A phenylalanine in a loop of ribosome-binding factor A is a good place to begin. Its aromatic ring lies among helices, a short strand and other loops, on the surface where we are going to follow a nanobody through a series of mutations. Keep in mind that every structure and outcome here is a model's prediction, and none comes from an experiment.

Here is the target, from an unclassified member of the Spirochaetota: MDYRTQKLEELIKEKLSLLLVKGLKDPRLLDSFITILDVKLARDGRSAKVIISVIGSEKEKSDAIRGFESARGFIQMKIGKELRVKYIPHLYFQLDDETEDRVRLVHRLIELERGEE

And here is the starting nanobody: QVQLVESGGGSVQPGGSLRLSCVVSGYTSSIVKKGWFRQVPGKGLEWVSGINAVGTATYYADSVKGRFTISQDNAKNTVYLQMNSLKPEDTAMYYCAAQRWDPSSGTNVNYWGKGTQVTVSS

Backbone model:
């Protein structure tokens, strides 16, 4: 990947993460812990895959994806304005395939913090 | 670093009440939300409730709406979960969690307490 692509991916990730904190109103995006794990820009720069982690049950995960999809147009407009790019890529929101493994990892980290190892 | 310490767990009969507390310390100025999660042994984590940093917005899982209330006292850096009308299915380890904006990584980072046990049984 070239330097420009990596910088744009990092900026989209940062701005989207901030937008989750401050700018989105959909309760499905506000009521659980959501983290933007990665942004992968397509080679032509016209689309980007946004990998998200949602901590919770299958309901919170499904709700988060539906919330992102419902807000896609607003998100793309806000990101485009903040990055001042000529063409904002179309965002595809996807759960981390390792979300169940991440829940198990969080459990393991809690155990380690307790000194139970 | 952000540290969270829960207290207030215990045993109670169905229909009873408990109030959980979570004291938050460390680098708290960049915390963007706090919340409660729970886990029944052998099951995954379940989100229970959340509150934004200033305390003006609160959120609840459907399973606890109307029974549980999240609140905070910013002067004491403490978040609370008032649990009323408790049911046997509320039995779980309850974890306090905080989400912090980390400018060095450009993303949110989650911090967890060690948990406090809640047991609802006759």
């Amino acid at each position: 990947m070239d330097y420009r692509t990596q910088k744009l991916e990092e900026l989209i990730k940062e701005k989207l993460s901030l937008l989750l904190v401050k700018g989105l109103k959909d309760p499905r995006l506000l009521d659980s812990f959501i983290t933007i794990l990665d942004v992968k820009l397509a080679r032509d720069g016209r689309s980007a895959k946004v990998i998200i982690s949602v901590i919770g049950s299958e309901k919170e995960k499904s709700d988060a994806i539906r919330g992102f999809e419902s807000a896609r147009g607003f998100i793309q407009m806000k990101i485009g304005k903040e990055l001042r790019v000529k063409y904002i890529p179309h965002l595809y929101f996807q759960l981390d395939d390792e979300t169940e493994d991440r829940v198990r990892l969080v459990h393991r980290l809690i155990e380690l913090e307790r000194g139970e190892e | 670093q952000v540290q969270l310490v829960e207290s207030g767990g215990g045993s109670v009969q169905p229909g009873g009440s408990l109030r959980l507390s979570c004291v938050v310390s460390g680098y708290t100025s960049s915390i963007v939300k706090k919340g409660w999660f729970r886990q029944v042994p052998g099951k995954g984590l379940e989100w229970v409730s959340g509150i934004n940093a200033v305390g003006t917005a609160t959120y609840y899982a459907d399973s606890v709406k109307g029974r549980f209330t999240i609140s905070q006292d910013n002067a004491k850096n403490t978040v609370y979960l008032q649990m009323n009308s408790l049911k046997p299915e509320d039995t779980a380890m309850y974890y306090c969690a905080a989400q912090r904006w980390d400018p060095s990584s450009g993303t949110n980072v989650n911090y967890w307490g060690k948990g406090t046990q809640v047991t609802v049984s006759s």

We number each chain sequentially, without an antibody scheme, which makes that ring the target's Phe33. Around it sit the binder's Lys33 from CDR1, Phe37 from the framework, and Ala97, Gln99 and Asn110 from CDR3. Elsewhere, the binder's Val32 and Trp101 lean on a target helix that includes Glu14, Ser17, Leu18 and Val21. Each mutant is made from the best design so far, which we call the working design, and is compared with it.

We start with Q99S, which is predicted to weaken binding greatly. Gln99 rests against the target's Phe33 and hydrogen-bonds to the backbone of Ile34. Serine is polar too, but probably too short to do both jobs, and the model finds no convincing placement for the mutant. We keep glutamine.

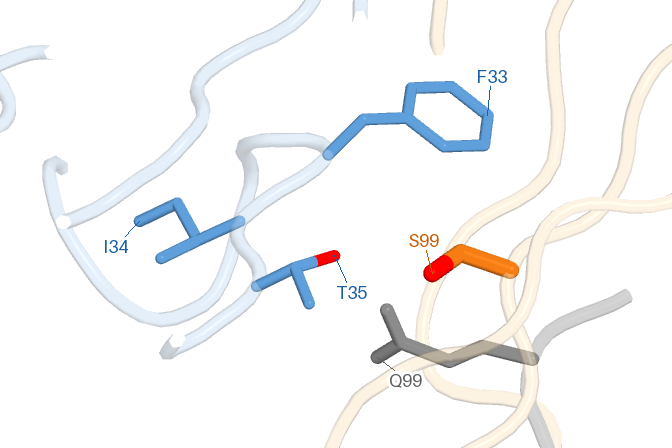
Q99S beside target Phe33, Ile34 and Thr35, with the old side chain in gray, the new one in orange and the target's residues in blue. Throughout, dashed lines are the polar contacts of just the one model drawn; a bond that most other predictions lack is treated as absent in the text.

With G106Y/N110M, both in CDR3, predicted affinity decreases. Gly106 only grazes the target's Lys13, Glu14 and Ser17, while Asn110 lies against Phe33. Tyrosine might crowd the helix or restrict a flexible loop, but the complex is uncertain and we cannot separate the two mutations. Neither is kept.

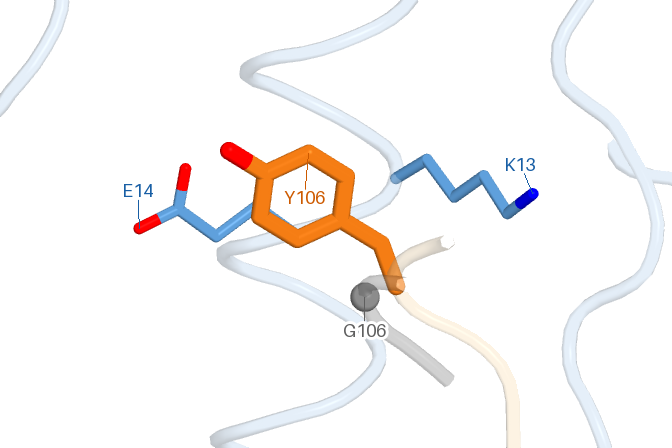
G106Y with target Lys13 and Glu14.

N108L is predicted to strengthen binding greatly. The asparagine at this CDR3 position merely brushes the target's Ser17, Val21, Ile34 and Thr35. Leucine, similar in size but nonpolar, settles against Leu20 and Val21 on the helix. The likely benefit is that it covers a hydrophobic patch poorly matched by an amide. This becomes the working design.

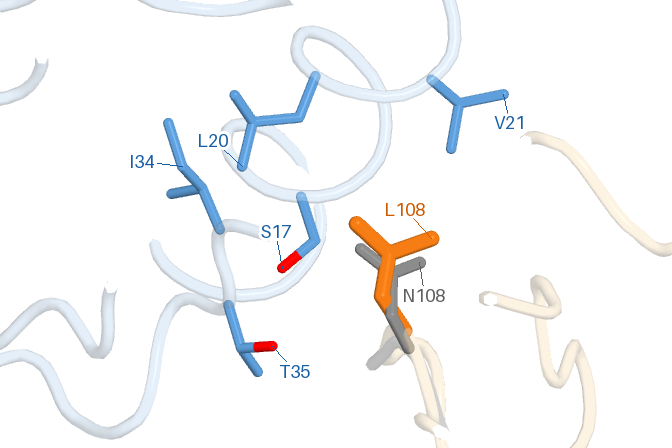
N108L among target Ser17, Leu20, Val21, Ile34 and Thr35.

Now take K33F/T107W, a pair predicted to be severely damaging. The binder's Lys33 lies along the target's Phe33 and hydrogen-bonds to the backbone of Leu30 and Ser32, which a phenylalanine side chain cannot do. In CDR3, Thr107 has only a glancing contact with target Lys13. Lost hydrogen bonds or tryptophan's bulk could be responsible, and there is no reliable structure to tell us. We discard both.

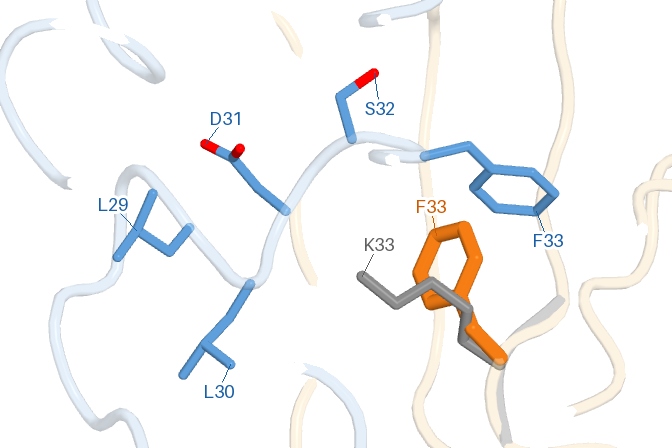
K33F, overlaid on the earlier design's pose, with target Leu29, Leu30, Asp31, Ser32 and Phe33.

T56D/L108F is predicted to impair binding. Position 56, in CDR2, makes no lasting target contact with either side chain. Phe108 still meets the target's Leu20 and Val21 and adds Ser17 and Thr35, and the binder's Gln99 gains a hydrogen bond to Thr35. Notice that a busier interface need not be a better one: these contacts do not explain the decline. Thr56 and Leu108 stay.

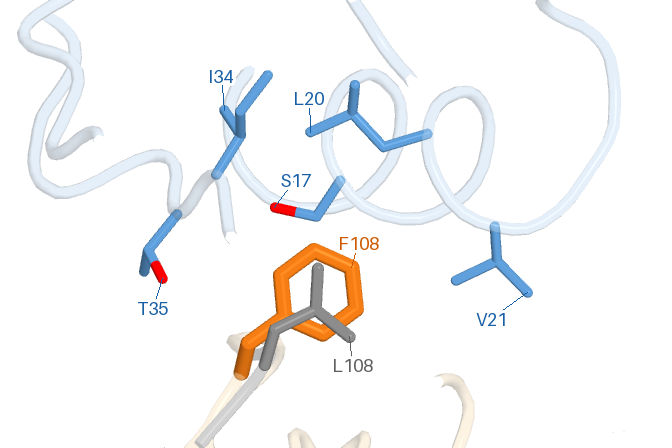
L108F with target Ser17, Leu20, Val21, Ile34 and Thr35.

For W101Y/N110Y, predicted affinity decreases sharply. In the working design, Trp101 rests on the target's Ser17 and Leu18, and Asn110 now only skims Phe33, Thr35 and Ile55. So one CDR3 side chain shrinks at the helix while another grows beside the central ring. The mutant cannot be placed with confidence, and this comparison alone cannot assign the blame. We keep neither.

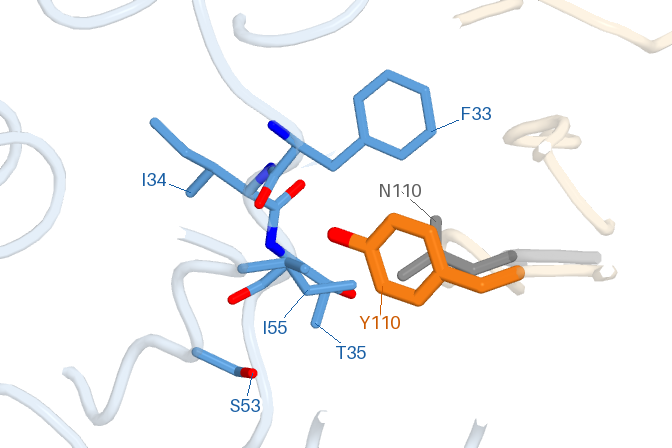
N110Y near target Phe33, Ile34, Thr35, Ser53 and Ile55.

A97F is predicted to be highly damaging. At the base of CDR3, alanine's methyl group already touches the target's Phe33. You might imagine a second ring stacking there, but no credible complex emerges, which suggests that there is too little room. Alanine remains.

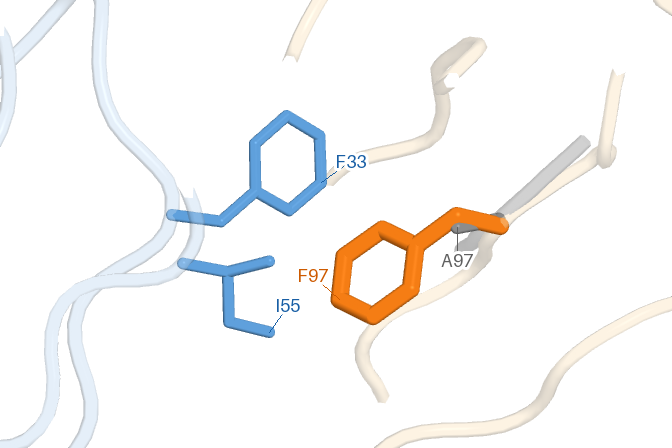
A97F with target Phe33 and Ile55.

What about Q99F? It is predicted to impair binding severely. Phenylalanine could in principle preserve glutamine's contact with the target's Phe33, but its ring cannot hydrogen-bond to the Ile34 backbone. That loss is a plausible cause, although the mutant's placement is unresolved. We stay with Gln99.

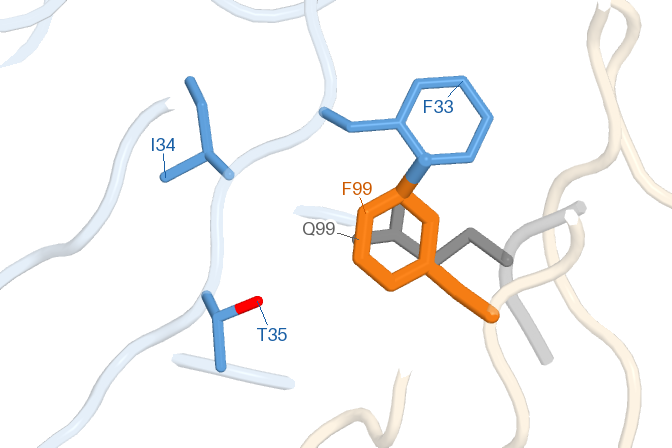
Q99F alongside target Phe33, Ile34 and Thr35.

K34L, in CDR1, is predicted to be tolerated, with essentially no change. Lysine and leucine alike make only faint contact with the target's Phe33, so the position seems to contribute little to the interface. With nothing gained, the working design retains lysine.

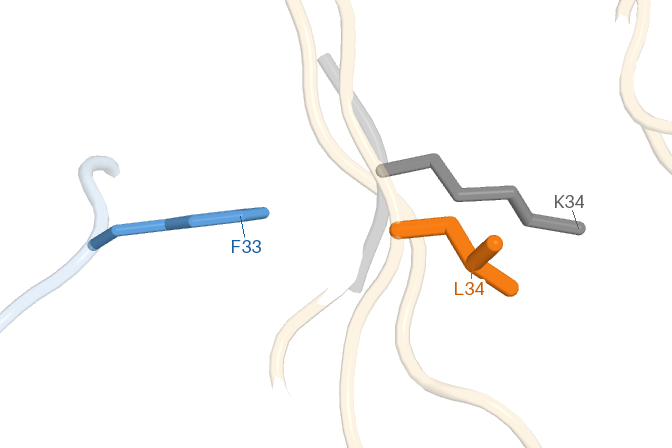
K34L and target Phe33.

Nearby in CDR1, V32A is predicted to weaken binding. Valine sits against the target's Val21, and so does alanine, but the binder shifts its position. Presumably a lone methyl group fills this hydrophobic contact less well than a branched side chain. We hold on to valine.

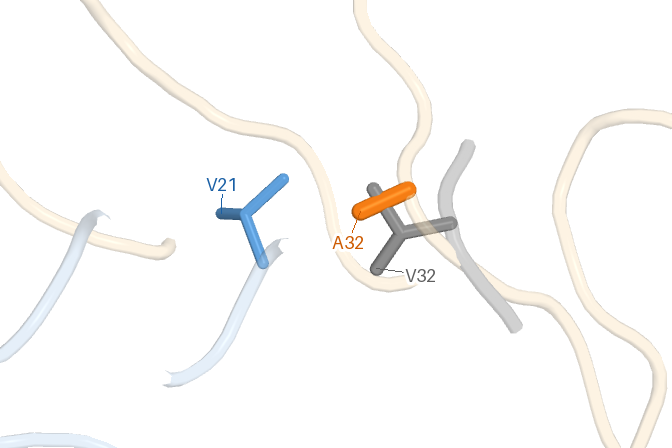
V32A next to target Val21.

With N110R, predicted affinity decreases. Where asparagine hardly reaches the target, arginine hydrogen-bonds to the backbone of Phe33 and Ser53 and to the side chains of Thr35 and Ser53, and lies against Ile55. The binder's Gln99 also gains a bond to Thr35, but its Leu108 loses contact with target Leu20. That loss, or the cost of taking a charged group out of water, may outweigh the new bonds. Asn110 stays.

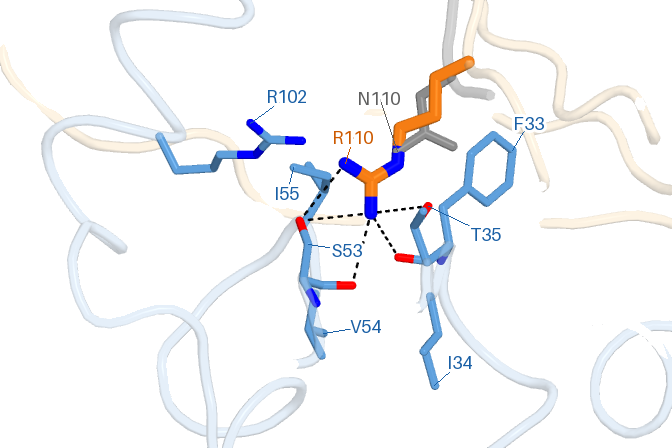
N110R with target Phe33, Ile34, Thr35, Ser53, Val54, Ile55 and Arg102.

Q99E is predicted to weaken binding drastically. Glutamate has almost the shape of glutamine and still touches the target's Phe33, yet the hydrogen bond to the Ile34 backbone disappears, as does the contact between binder Leu108 and target Leu20. An amide can donate a hydrogen bond and a carboxylate cannot, so shape alone appears insufficient, and burying a charge may add to the cost. We reject the mutation.

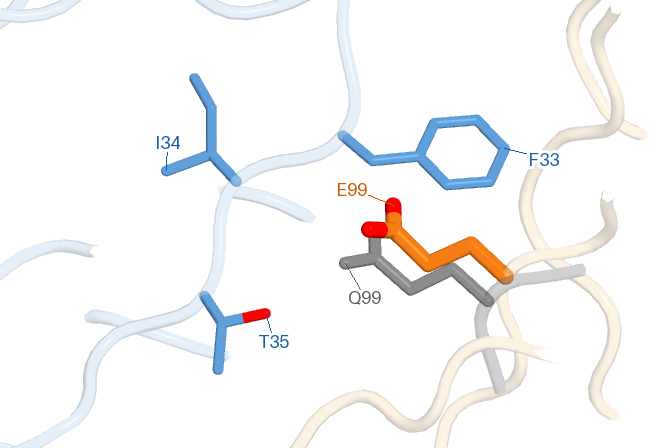
Q99E with target Phe33, Ile34 and Thr35.

The pair A97F/A98F is predicted to be very damaging. Ala97 touches the target's Phe33, while its CDR3 neighbor Ala98 scarcely does, and with both enlarged there is no dependable complex. A97F fares very badly by itself, so we learn little about position 98. Both alanines remain.

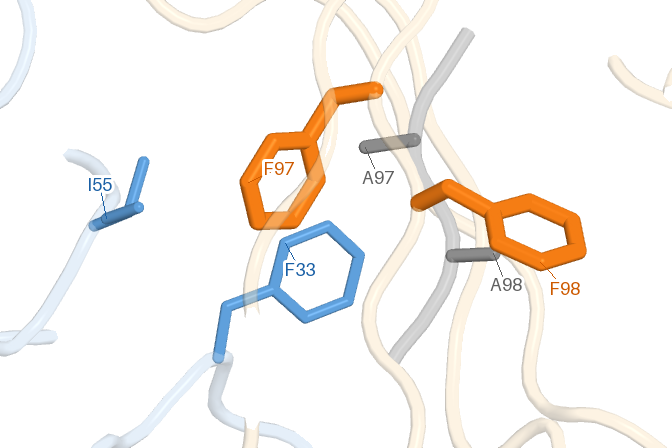
A97F/A98F beside target Phe33 and Ile55.

When we make Q99H, predicted affinity decreases steeply. Histidine can donate a hydrogen bond, but its rigid ring may be unable to reach the target's Ile34 backbone while fitting against Phe33 as glutamine does. The model offers no trustworthy arrangement in which to check this. The working design is unchanged.

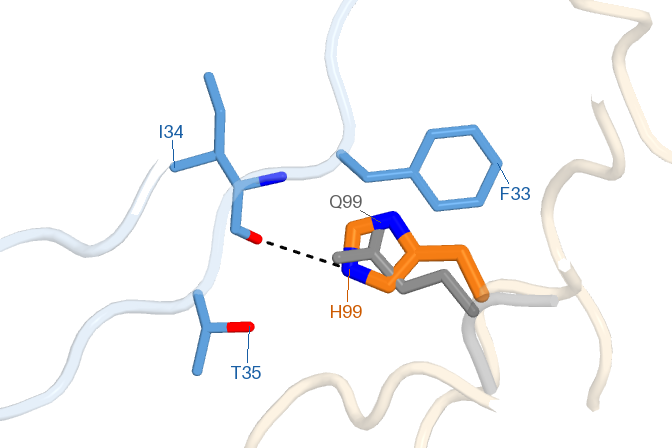
Q99H near target Phe33, Ile34 and Thr35.

G55R/S105L is predicted to improve binding. Neither original residue has a persistent target contact. In CDR2, Arg55 now hydrogen-bonds to the backbone of target Leu24, while Leu105 in CDR3 finds no steady partner. The binder's Asn52 picks up a bond to the target's Leu30 backbone as Lys33 gives one up. Binder Val54 also meets target Lys22, and Gln99 bonds to target Thr35. The contacts suggest that arginine's reach helps engage CDR2, but neither mutation is tested alone. We carry both forward.

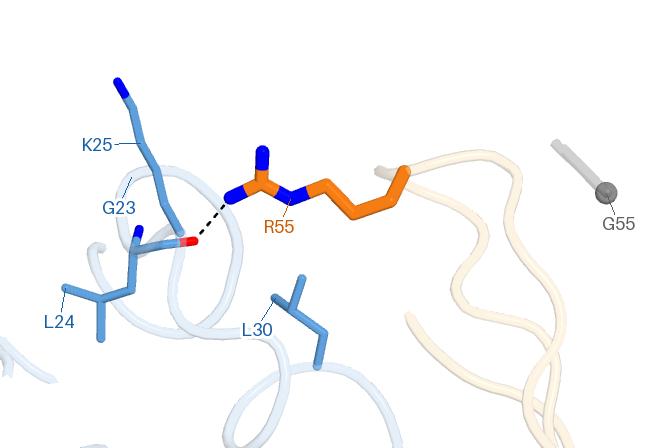
G55R, with the earlier binder overlaid on the mutant's pose, beside target Gly23, Leu24, Lys25 and Leu30.

W101Y/D102S, in CDR3, is predicted to be advantageous. Tyrosine keeps tryptophan's contacts with the target's Ser17 and Leu18 and adds Val21, while position 102 has no stable contact before or after. The binder shifts, its Lys33 regains the bond to the target's Leu30 backbone, and both its Thr107 and the backbone of its Gly106 hydrogen-bond to target Ser17. The smaller ring, the removed charge or both may let the loop sit better on the helix. Both join the working design. Recall that W101Y fared very differently with N110Y, in an earlier background.

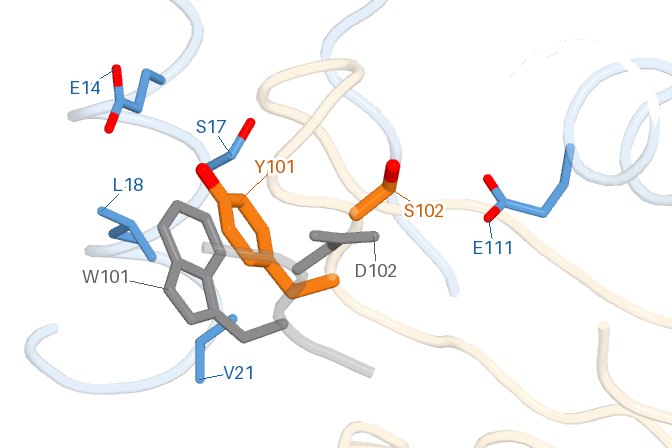
W101Y/D102S with target Glu14, Ser17, Leu18, Val21 and Glu111.

T56D/Y101W is predicted to be tolerated, leaving affinity about the same. Position 56 again has no regular partner. Tryptophan trades the target's Val21 for Glu14 while keeping Ser17 and Leu18. The binder's Trp47, Val54 and Arg100 gain contacts with target Ser32, Val21 and Glu116, respectively, but Gly106 loses its bond to Ser17 and Leu108 comes away from Leu20. These changes may roughly cancel, and they caution us against crediting tyrosine alone for the previous gain. We adopt neither mutation.

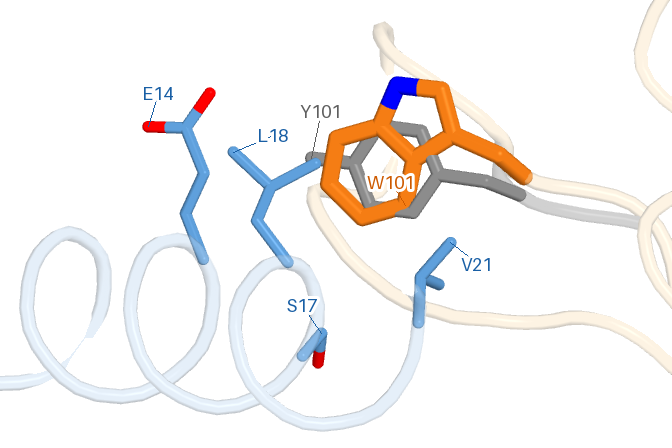
Y101W with target Glu14, Ser17, Leu18 and Val21.

The best design overall is therefore G55R/W101Y/D102S/S105L/N108L, with a confidently modelled interface and a predicted affinity far above that of the start.

Here is its sequence: QVQLVESGGGSVQPGGSLRLSCVVSGYTSSIVKKGWFRQVPGKGLEWVSGINAVRTATYYADSVKGRFTISQDNAKNTVYLQMNSLKPEDTAMYYCAAQRYSPSLGTLVNYWGKGTQVTVSS

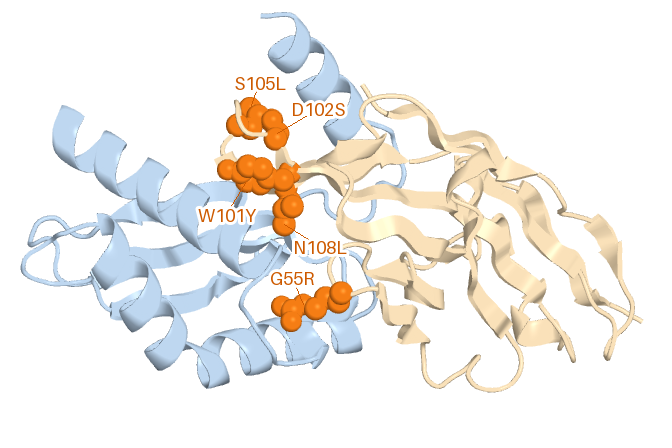
The whole final complex, with the target in pale blue, the binder in pale orange and the side chains that differ from the start as orange spheres.

So what does this target want from a binder? Around its Phe33, the predictions favor a close fit combined with hydrogen bonds to the target's backbone. That means a small alanine at binder position 97, glutamine at 99 to reach Ile34, and probably lysine at 33 to reach Leu29, Leu30 and Ser32. The framework's Phe37, Trp47 and Trp112 complete this surface, though they are never varied.

Along the target's helix, the predictions favor medium-sized hydrophobic side chains, leucine at binder position 108 and valine at 32, with either tyrosine or tryptophan at 101. They also favor Arg55 reaching the target's Leu24 backbone, along with Leu105 and Ser102, although each of these is supported only as part of a pair.

They argue against replacing the binder's Gln99, even with a close relative, against putting a large ring at 97 or trimming Val32, and against arginine at 110, where other large residues also appear only in unfavorable pairs. On this surface, extra contacts alone are no assurance of higher predicted affinity.